# Reading a nanobody interface on a thioesterase domain

A glutamate on a short helix was the most distinctive residue of this site, an acidic side chain beside a stretch rich in methionine, leucine and glycine. It belonged to the target, a thioesterase domain-containing protein, and the binder was a nanobody.

Target sequence: MSSPKFSQAAEQLMQLRGLGPLAEKMGIQILELSAERAVATMPVEGNTQPLGVLHGGAHVVLGESLGSFAANVWAHPDKFAVGIEVNASHSKSVTSGTVTAVCTALNLGKTLATHEIVISDESGRRLSTVRITNFLKEKKS

Starting nanobody: QVQLVESGGGLVQAEGSLRLSCLVSGDVSFTGSVGWYRQAPGKQREFVARIESDGIIEYADSVRGRFTISKDNSKKTLYLQMGSLQPEDTAVYYCRLYWFLEYWGQGTQVTVSS

Predicted starting complex, target first:
């Protein structure tokens, strides 16, 4: 039995905001979203570095976007997430097609949320591993 | 589910005007990026105009000065006012919404006769 693609908390947050213009320029689409798990895609075309491979920084933007939204789902409605650290290890390259990012929560706390994002090509090869730490701040009324 | 339905297309003489509408329905926020694309026979779909989520408006060079994009948030409706139409503007026009996913309408035909 599969889980809903978007948690109820995610659907509530999605009504308040979209992904923003950077994600749109890069072609990022979120297919699943919850505090514990999220899935997104991004095309290689338009996101390449000068030698024609997917830019290492594009992995970082994809991972940060996905992890930050997952953290905001966790924090909403009382808090919001502020990214304070992101790191990535790029292990393989790709020149075409669509990459898939799978975000998994490592820790969902009261003050910090940490997510790992594994980015793979269409054949399932791991291309990059991104980790983001979000600080959870109280909202002001 | 989310639906985008275009209307307002038709046959018009060169130098004429048309106003396209796109009604967005379903469980979706109308605060995402919204825009118009078009596809002429035998060609790839191309960008026409967009209102980004932060309100910035962009136009393709080929339509700048002739087309005006606007939206009505209360009616969840996107508009494209097309003026000074030329035969080269003949295409199927598609409404697009980008929120967390990309959503497309089914399109409306615009035909500009000389």
């Amino acid at each position: 039995m599969s889980s809903p693609k978007f948690s109820q908390a995610a659907e509530q947050l999605m009504q308040l905001r979209g992904l923003g213009p950077l994600a749109e320029k890069m072609g990022i689409q979120i297919l699943e979203l919850s505090a514990e798990r999220a899935v997104a895609t991004m095309p290689v075309e338009g996101n390449t570095q000068p030698l024609g491979v997917l830019h290492g920084g594009a992995h970082v933007v994809l991972g940060e976007s996905l992890g930050s939204f997952a953290a905001n789902v966790w924090a909403h409605p009382d808090k919001f997430a502020v990214g304070i650290e992101v790191n990535a290890s790029h292990s393989k390259s790709v020149t075409s097609g669509t990459v898939t990012a799978v975000c998994t929560a490592l820790n969902l706390g009261k003050t910090l949320a940490t997510h790992e994002i594994v980015i793979s090509d269409e054949s399932g090869r791991r291309l990059s591993t991104v980790r983001i730490t979000n600080f959870l701040k109280e909202k002001k009324s | 589910q989310v639906q985008l339905v275009e209307s307002g297309g038709g046959l018009v003489q060169a130098e004429g005007s048309l106003r396209l509408s796109c009604l967005v329905s379903g469980d979706v926020s109308f605060t995402g990026s919204v825009g118009w694309y078009r596809q002429a026979p035998g060609k790839q779909r191309e960008f026409v105009a967009r209102i980004e989520s932060d309100g910035i408006i962009e136009y393709a060079d080929s339509v700048r000065g002739r087309f005006t994009i606007s939206k009505d948030n209360s009616k969840k409706t996107l508009y494209l006012q097309m003026g000074s139409l030329q035969p080269e503007d003949t295409a199927v026009y598609y409404c697009r919404l980008y929120w967390f996913l990309e959503y497309w309408g089914q399109g409306t035909q615009v035909t500009v006769s000389s």

All structures and effects described here were computed, with outcomes judged from the predicted interface, and none was measured. Numbering runs sequentially along each chain, without an antibody numbering scheme.

In the starting model, that glutamate, target E24, formed a salt bridge with binder R96 and a hydrogen bond with binder S33. The nanobody's CDR3 loop laid Y98, W99, F100 and L101 across the site, while D27 and S29 of CDR1 met target Q15. Each mutant was made from, and compared with, the best design so far, called the incumbent.

## 1. Y98N

Y98N, in CDR3, was predicted to be deleterious. The tyrosine had rested against target L19, A23, E24 and I28 and hydrogen-bonded to the backbone of I28. With asparagine, the nanobody could not be placed reliably. The shorter, polar side chain probably could not cover the same surface.

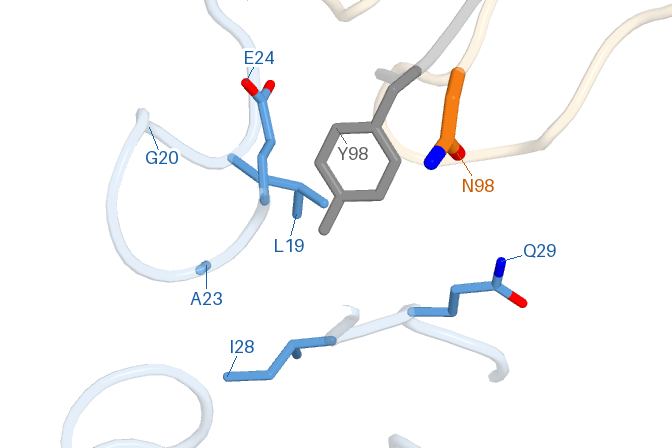
Y98N beside target L19, A23, E24 and I28, with the old side chain gray, the new one orange and target residues blue. Dashes in these pictures mark polar contacts in a single prediction; only those that persist from model to model count as bonds in the text.

## 2. W99V

The neighboring substitution, W99V, was predicted to be beneficial and gave a new incumbent. Valine gave up the tryptophan's packing on target M14 and Q15 and its hydrogen bonds to the M14 and R17 backbone, but kept the main-chain bond with target L19. Binder T31 now bonded to the M14 backbone and touched target L16, and binder F100 reached target F6. Removing the large indole may have let the surrounding residues settle closer.

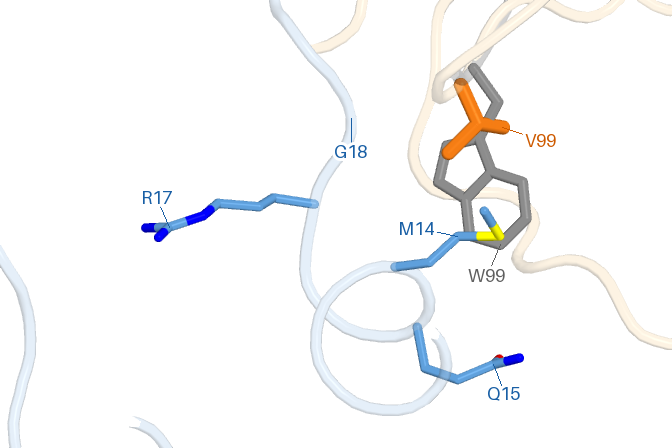
W99V with target M14, Q15, R17 and G18.

## 3. Y98H

Y98H was predicted to be strongly deleterious. Histidine is aromatic and can donate a hydrogen bond, yet no dependable pose emerged. In this background, its smaller ring may have been unable to span target L19, E24 and I28 as tyrosine had.

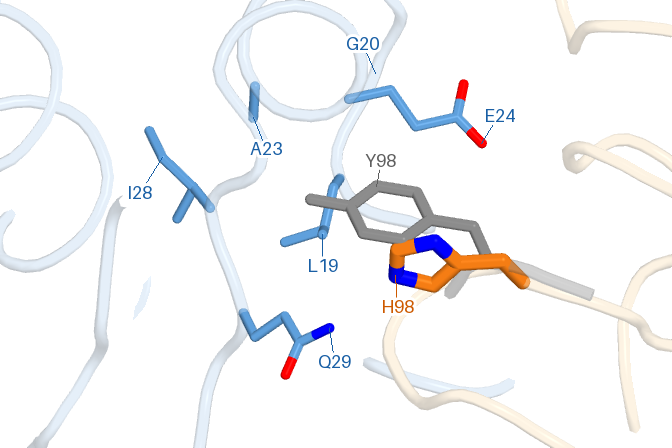
Y98H near target L19, E24 and I28.

## 4. T31D, E52L, Y98R and L101P

Together, T31D, E52L, Y98R and L101P were predicted to be highly deleterious. Binder T31 had engaged target M14, L16 and R17, binder E52 had grazed target P21, and binder L101 had leaned on target P4 and Q29. The Y98 ring was removed as well, and proline would have constrained the CDR3 backbone. The binding mode became uncertain, and no single substitution could be blamed.

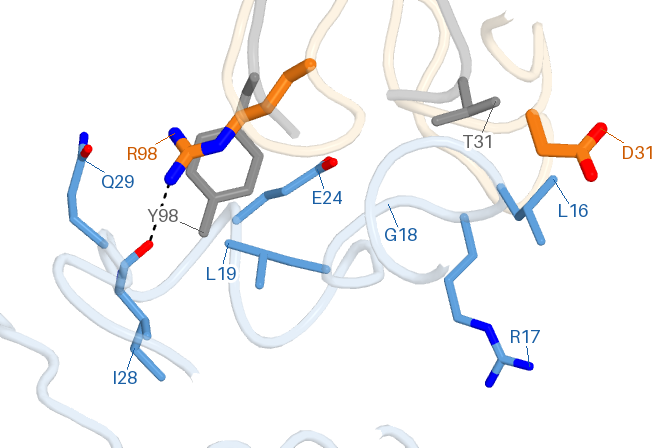
Y98R and T31D among target L16, R17, L19, E24 and I28.

## 5. V28I and L101V

The pair V28I and L101V was predicted to be beneficial, and both were carried forward. In CDR1, the longer isoleucine turned a glancing contact with target M14 into real packing. In CDR3, valine left target P4 and Q29 for target L31, a natural hydrophobic partner. Binder D27 also gained a backbone hydrogen bond to target Q15. Either substitution, or both, could have produced the gain.

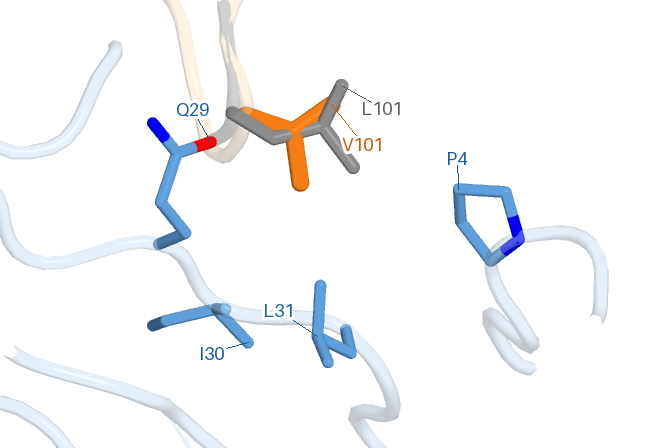
L101V with target P4, Q29, I30 and L31.

## 6. S29V, E52L, Y98G and V99M

Combining S29V, E52L, Y98G and V99M was predicted to be strongly deleterious. Binder S29 had hydrogen-bonded to target Q15, and binder V99 had by now come to rest on target M14. The mutant had no trustworthy pose. Stripping the side chain from position 98 was a plausible cause, although the other changes were not tested separately.

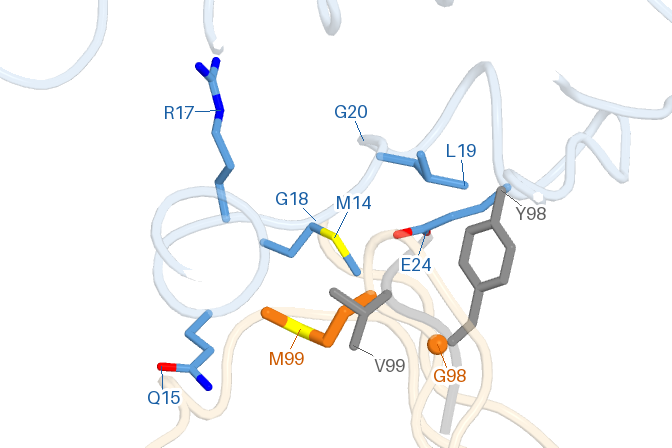
V99M and Y98G near target M14, G18, L19 and E24.

## 7. E102I

E102I, late in CDR3, was predicted to have a large deleterious effect. Isoleucine preserved both the packing on target Q29 and the backbone hydrogen bond to it, so local contacts did not explain the result. Farther away, the salt bridge between binder R96 and target E24 disappeared, which may have mattered in this background.

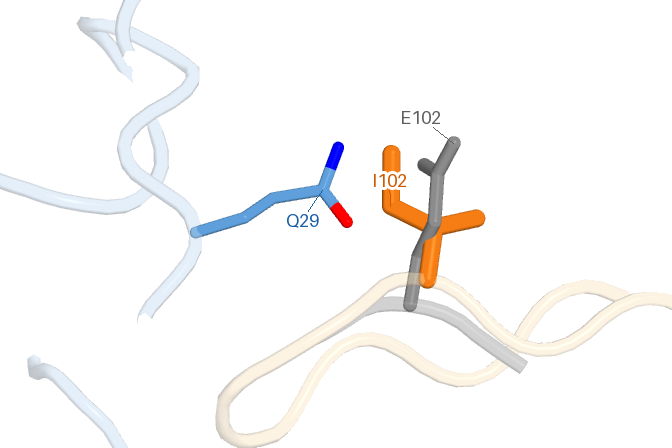
E102I beside target Q29.

## 8. V99F

For V99F, the predicted effect was strongly deleterious. Valine had touched target M14 while its backbone paired with target L19. With phenylalanine, the complex was no longer modelled with confidence. The ring may have been hard to accommodate with the neighboring binder residues as they then stood.

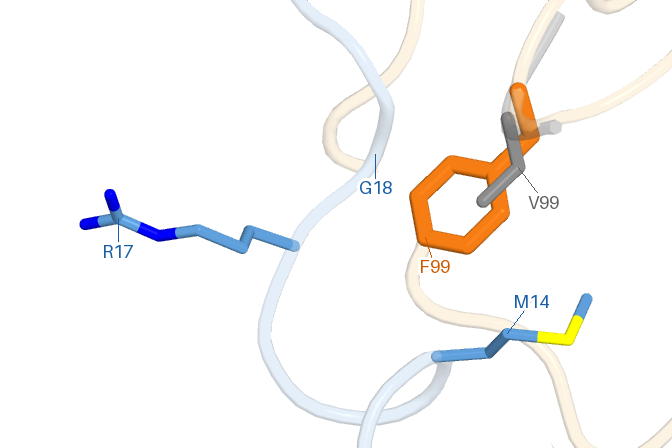
V99F with target M14, R17 and G18.

## 9. S33Y

S33Y, in CDR1, was predicted to be highly deleterious. The serine had hydrogen-bonded to target E24, and the mutant lacked a credible pose. Tyrosine also carries a hydroxyl, but at the far end of a ring, which probably crowded the target helix.

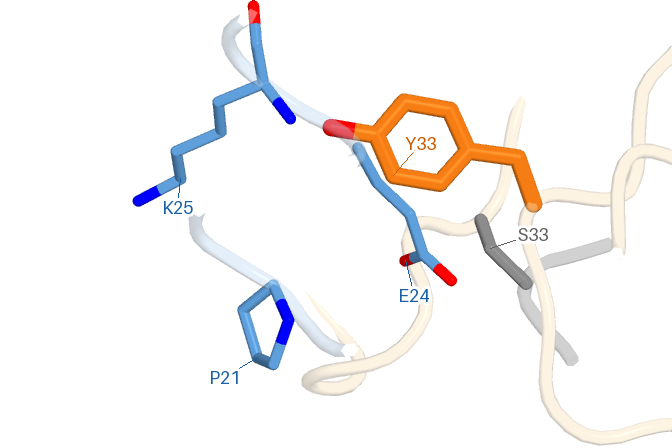
S33Y facing target P21, E24 and K25.

## 10. S29V, Y98H, V99F and E102I

The combination of S29V, Y98H, V99F and E102I was predicted to be beneficial and became the incumbent. Binder V29 kept the packing on target Q15 without serine's hydrogen bonds. H98 bonded to the backbone of target E24 and I28 and lay against E24 and G27. F99 covered target M14 and G18, while I102 maintained the contacts with target Q29.

The hold on target E24 was also rearranged. The salt bridge from binder R96 vanished, binder S53 supplied a new hydrogen bond, and binder S33 now bonded through its backbone. Binder F100 lost touch with target F6.

Y98H, V99F and E102I had each been strongly deleterious alone, so their effects evidently depended on context. A smaller ring at 98 may have complemented a larger side chain at 99, but no mutant isolated that pairing.

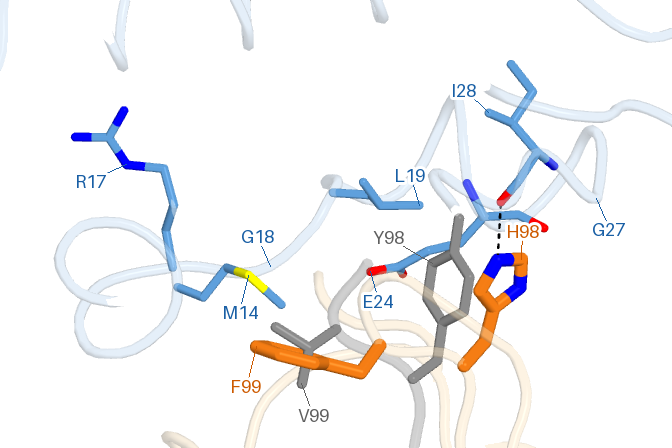
Y98H and V99F with target M14, G18, E24, G27 and I28.

## 11. F99M

F99M was predicted to be strongly deleterious. Where phenylalanine had covered target M14 and G18, methionine only brushed target L19, and binder S33 lost its backbone bond to target E24. In the rearranged interface, a flat ring probably suited the surface exposed at the glycine better than a flexible chain did.

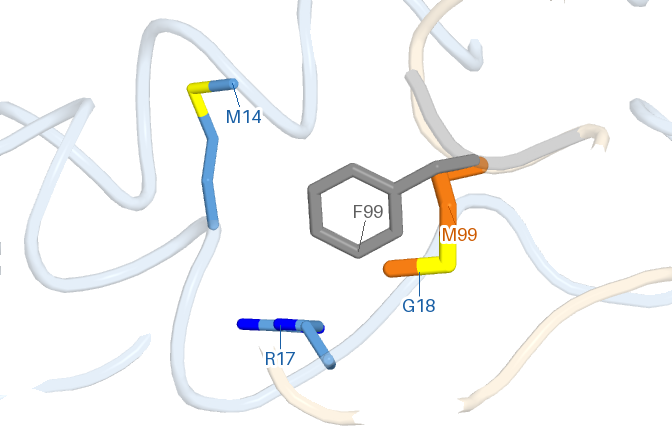
F99M near target M14, R17 and G18.

## 12. V29I, G32Y, F100L and I102T

A large deleterious effect was predicted for V29I, G32Y, F100L and I102T together. Binder F100 had nestled among target M14, G18, L19, I30 and F69, a hollow that leucine might have underfilled. G32Y added bulk near target E24, while the other substitutions altered residues touching target Q15 and Q29. Without a reliable pose, these possibilities could not be separated.

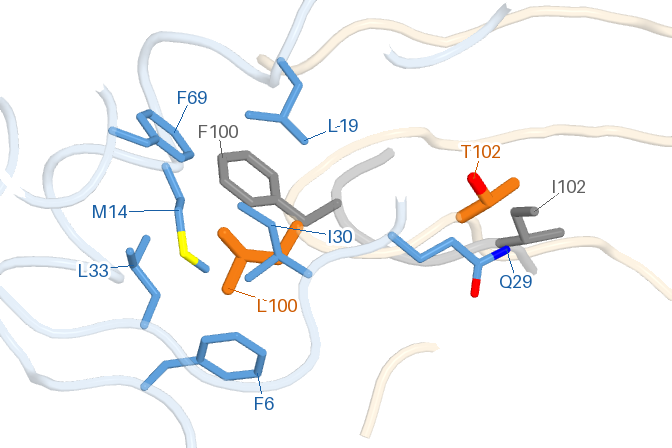
F100L and I102T with target M14, L19, Q29, I30 and F69.

## 13. V29L, T31Y, H98L and F100Y

The mutant carrying V29L, T31Y, H98L and F100Y was predicted to be highly deleterious. Y100 retained phenylalanine's contacts and added a hydrogen bond to the backbone of target R17. However, L98 kept only the packing on target E24, since leucine has no polar group to replace histidine's. Binder L29 shifted from target Q15 to R17, binder Y31 found no lasting partner, and binder S33 lost its backbone bond to E24. The lost polar contacts may have outweighed the new one.

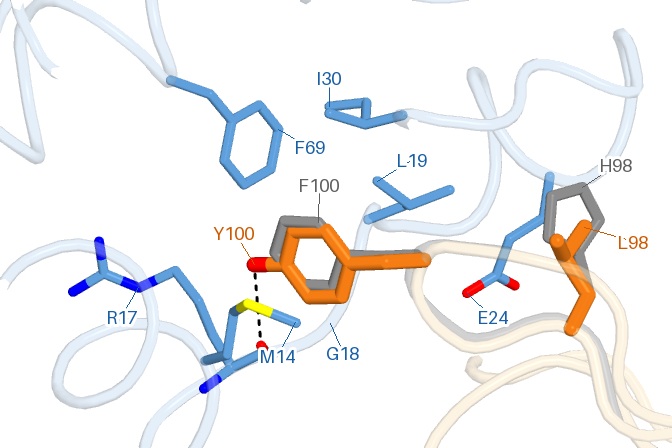
F100Y and H98L with target R17, L19, E24, I30 and F69.

## 14. V34M

V34M was predicted to be beneficial and was kept. Neither side chain at this CDR1 position made steady contact with the target. Nevertheless, binder V29 gained a main-chain hydrogen bond with target M14 and packing on L16, and binder F99 reached target R17. Methionine probably acted indirectly, by adjusting the nanobody's internal packing and the lie of its loops.

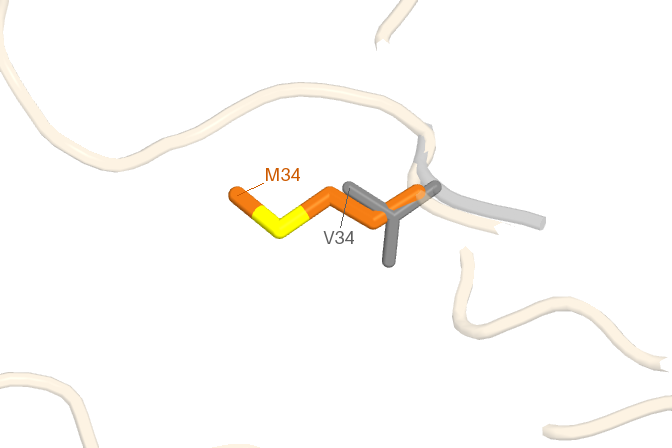
V34M, with no target residue near enough to be drawn.

## 15. D27Q, S53E, F100W and V101Q

Introducing D27Q, S53E, F100W and V101Q was predicted to be strongly deleterious. Binder position 27 still only skimmed target Q15. In CDR2, E53 bonded to the backbone of target G20 but replaced serine's hydrogen bond to target E24 with a nearby like charge, a probable penalty. W100 gained a bond to the target R17 backbone and lost target L33, while Q101 traded packing on target L31 for a bond to the I30 backbone. Target M14 lost both its main-chain bond with binder V29 and its contact with F99.

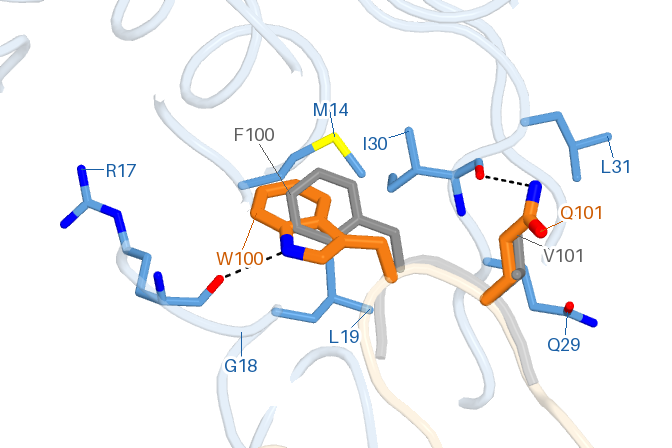
F100W and V101Q with target M14, R17, I30 and L31.

## 16. V29S, E58D, F99Y and V101R

The predicted effect of V29S, E58D, F99Y and V101R was highly deleterious. Binder S29 only grazed target residues M14 to R17, which valine had engaged closely. Y99 bonded to the M14 backbone but packed only on target G18. R101 still touched target L31, and binder position 58 stayed clear of the interface. New contacts from binder D27 to target Q15 and binder T31 to target G18 apparently did not compensate for the thinner packing.

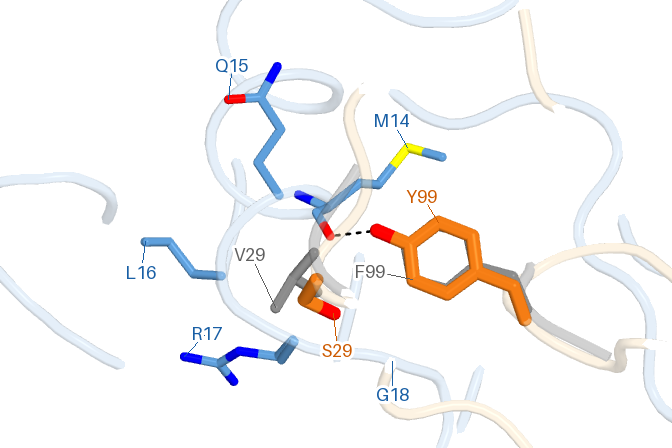
F99Y and V29S along target M14, Q15, L16, R17 and G18.

## 17. F99W and V101Y

F99W with V101Y was predicted to be strongly deleterious. W99 kept target M14 and bonded to the R17 backbone, but no longer packed on R17 or G18. Y101 touched target P4 as well as L31, and binder F100 reached R17. The bond between binder V29 and the M14 backbone was lost, suggesting that the added bulk had displaced CDR1.

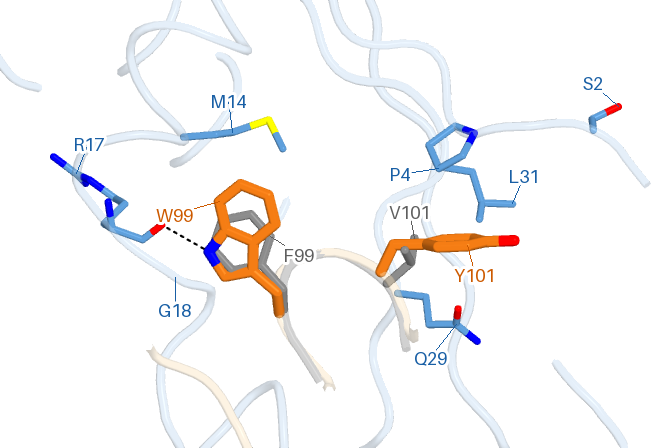
F99W and V101Y with target P4, M14, R17, G18 and L31.

## 18. F100W and I102Q

F100W and I102Q were jointly predicted to be highly deleterious. W100 kept all of phenylalanine's partners and added a bond to the target R17 backbone, and Q102 preserved the contacts with target Q29. These local contacts offered no explanation. The visible loss was again the main-chain bond between binder V29 and target M14.

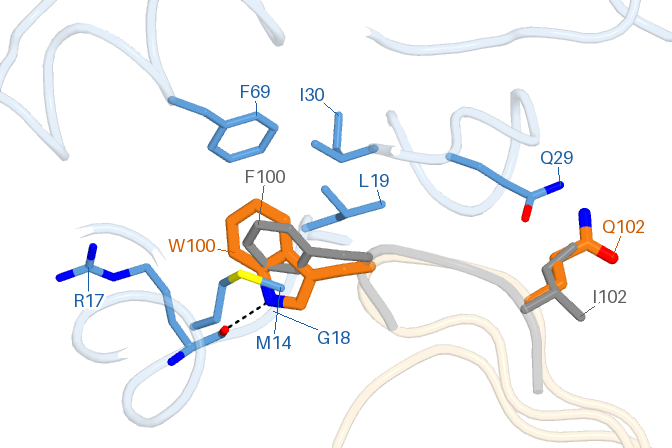
F100W and I102Q with target R17, L19, Q29, I30 and F69.

## What the predictions favored

The best design was the incumbent from mutant 14. It differed from the start by V28I, S29V, V34M, Y98H, W99F, L101V and E102I. Its modelled interface was confident, and it was predicted to be far better than the starting nanobody.

Final nanobody: QVQLVESGGGLVQAEGSLRLSCLVSGDIVFTGSMGWYRQAPGKQREFVARIESDGIIEYADSVRGRFTISKDNSKKTLYLQMGSLQPEDTAVYYCRLHFFVIYWGQGTQVTVSS

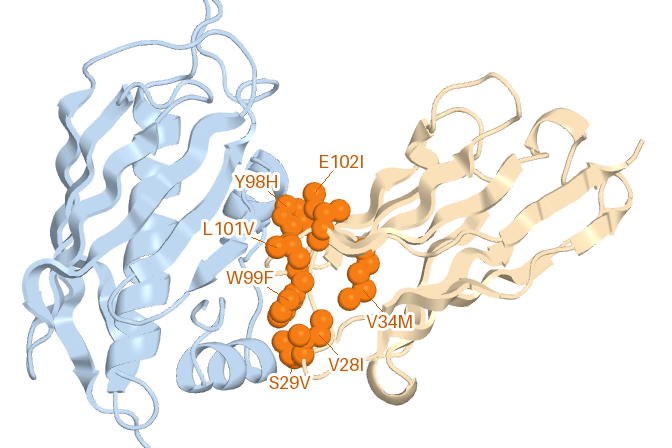
The final complex, with the target pale blue, the binder pale orange and side chains that differ from the start shown as orange spheres.

The predictions favored a hydrophobic CDR3 anchored by backbone hydrogen bonds. Binder F100 sat among target M14, G18, L19, I30, L33 and F69 and paired with the I30 main chain. Every mutant that replaced it fared much worse, although each carried other substitutions. Beside it, the preferred arrangement had phenylalanine at 99 over target M14, R17 and G18, valine at 101 on target L31, and isoleucine at 102 against target Q29. Position 98 suited a ring able to hydrogen-bond to the target I28 backbone, with the choice of tyrosine or histidine depending on the other substitutions.

Around target E24, the models favored small serines at binder positions 33 and 53. A salt bridge proved dispensable, and the like charge of binder E52 was tolerated. In CDR1, they favored valine at 29 lying along target M14 to R17, with methionine at 34 apparently supporting it indirectly.

The predictions argued against bulk at binder position 33 and, less directly, against acid at 53, tryptophan at 99 or 100, and changes that broke the main-chain bond from binder V29 to target M14. They also cautioned against counting on an added hydrogen bond to offset lost packing, or judging a CDR3 substitution apart from its neighbors.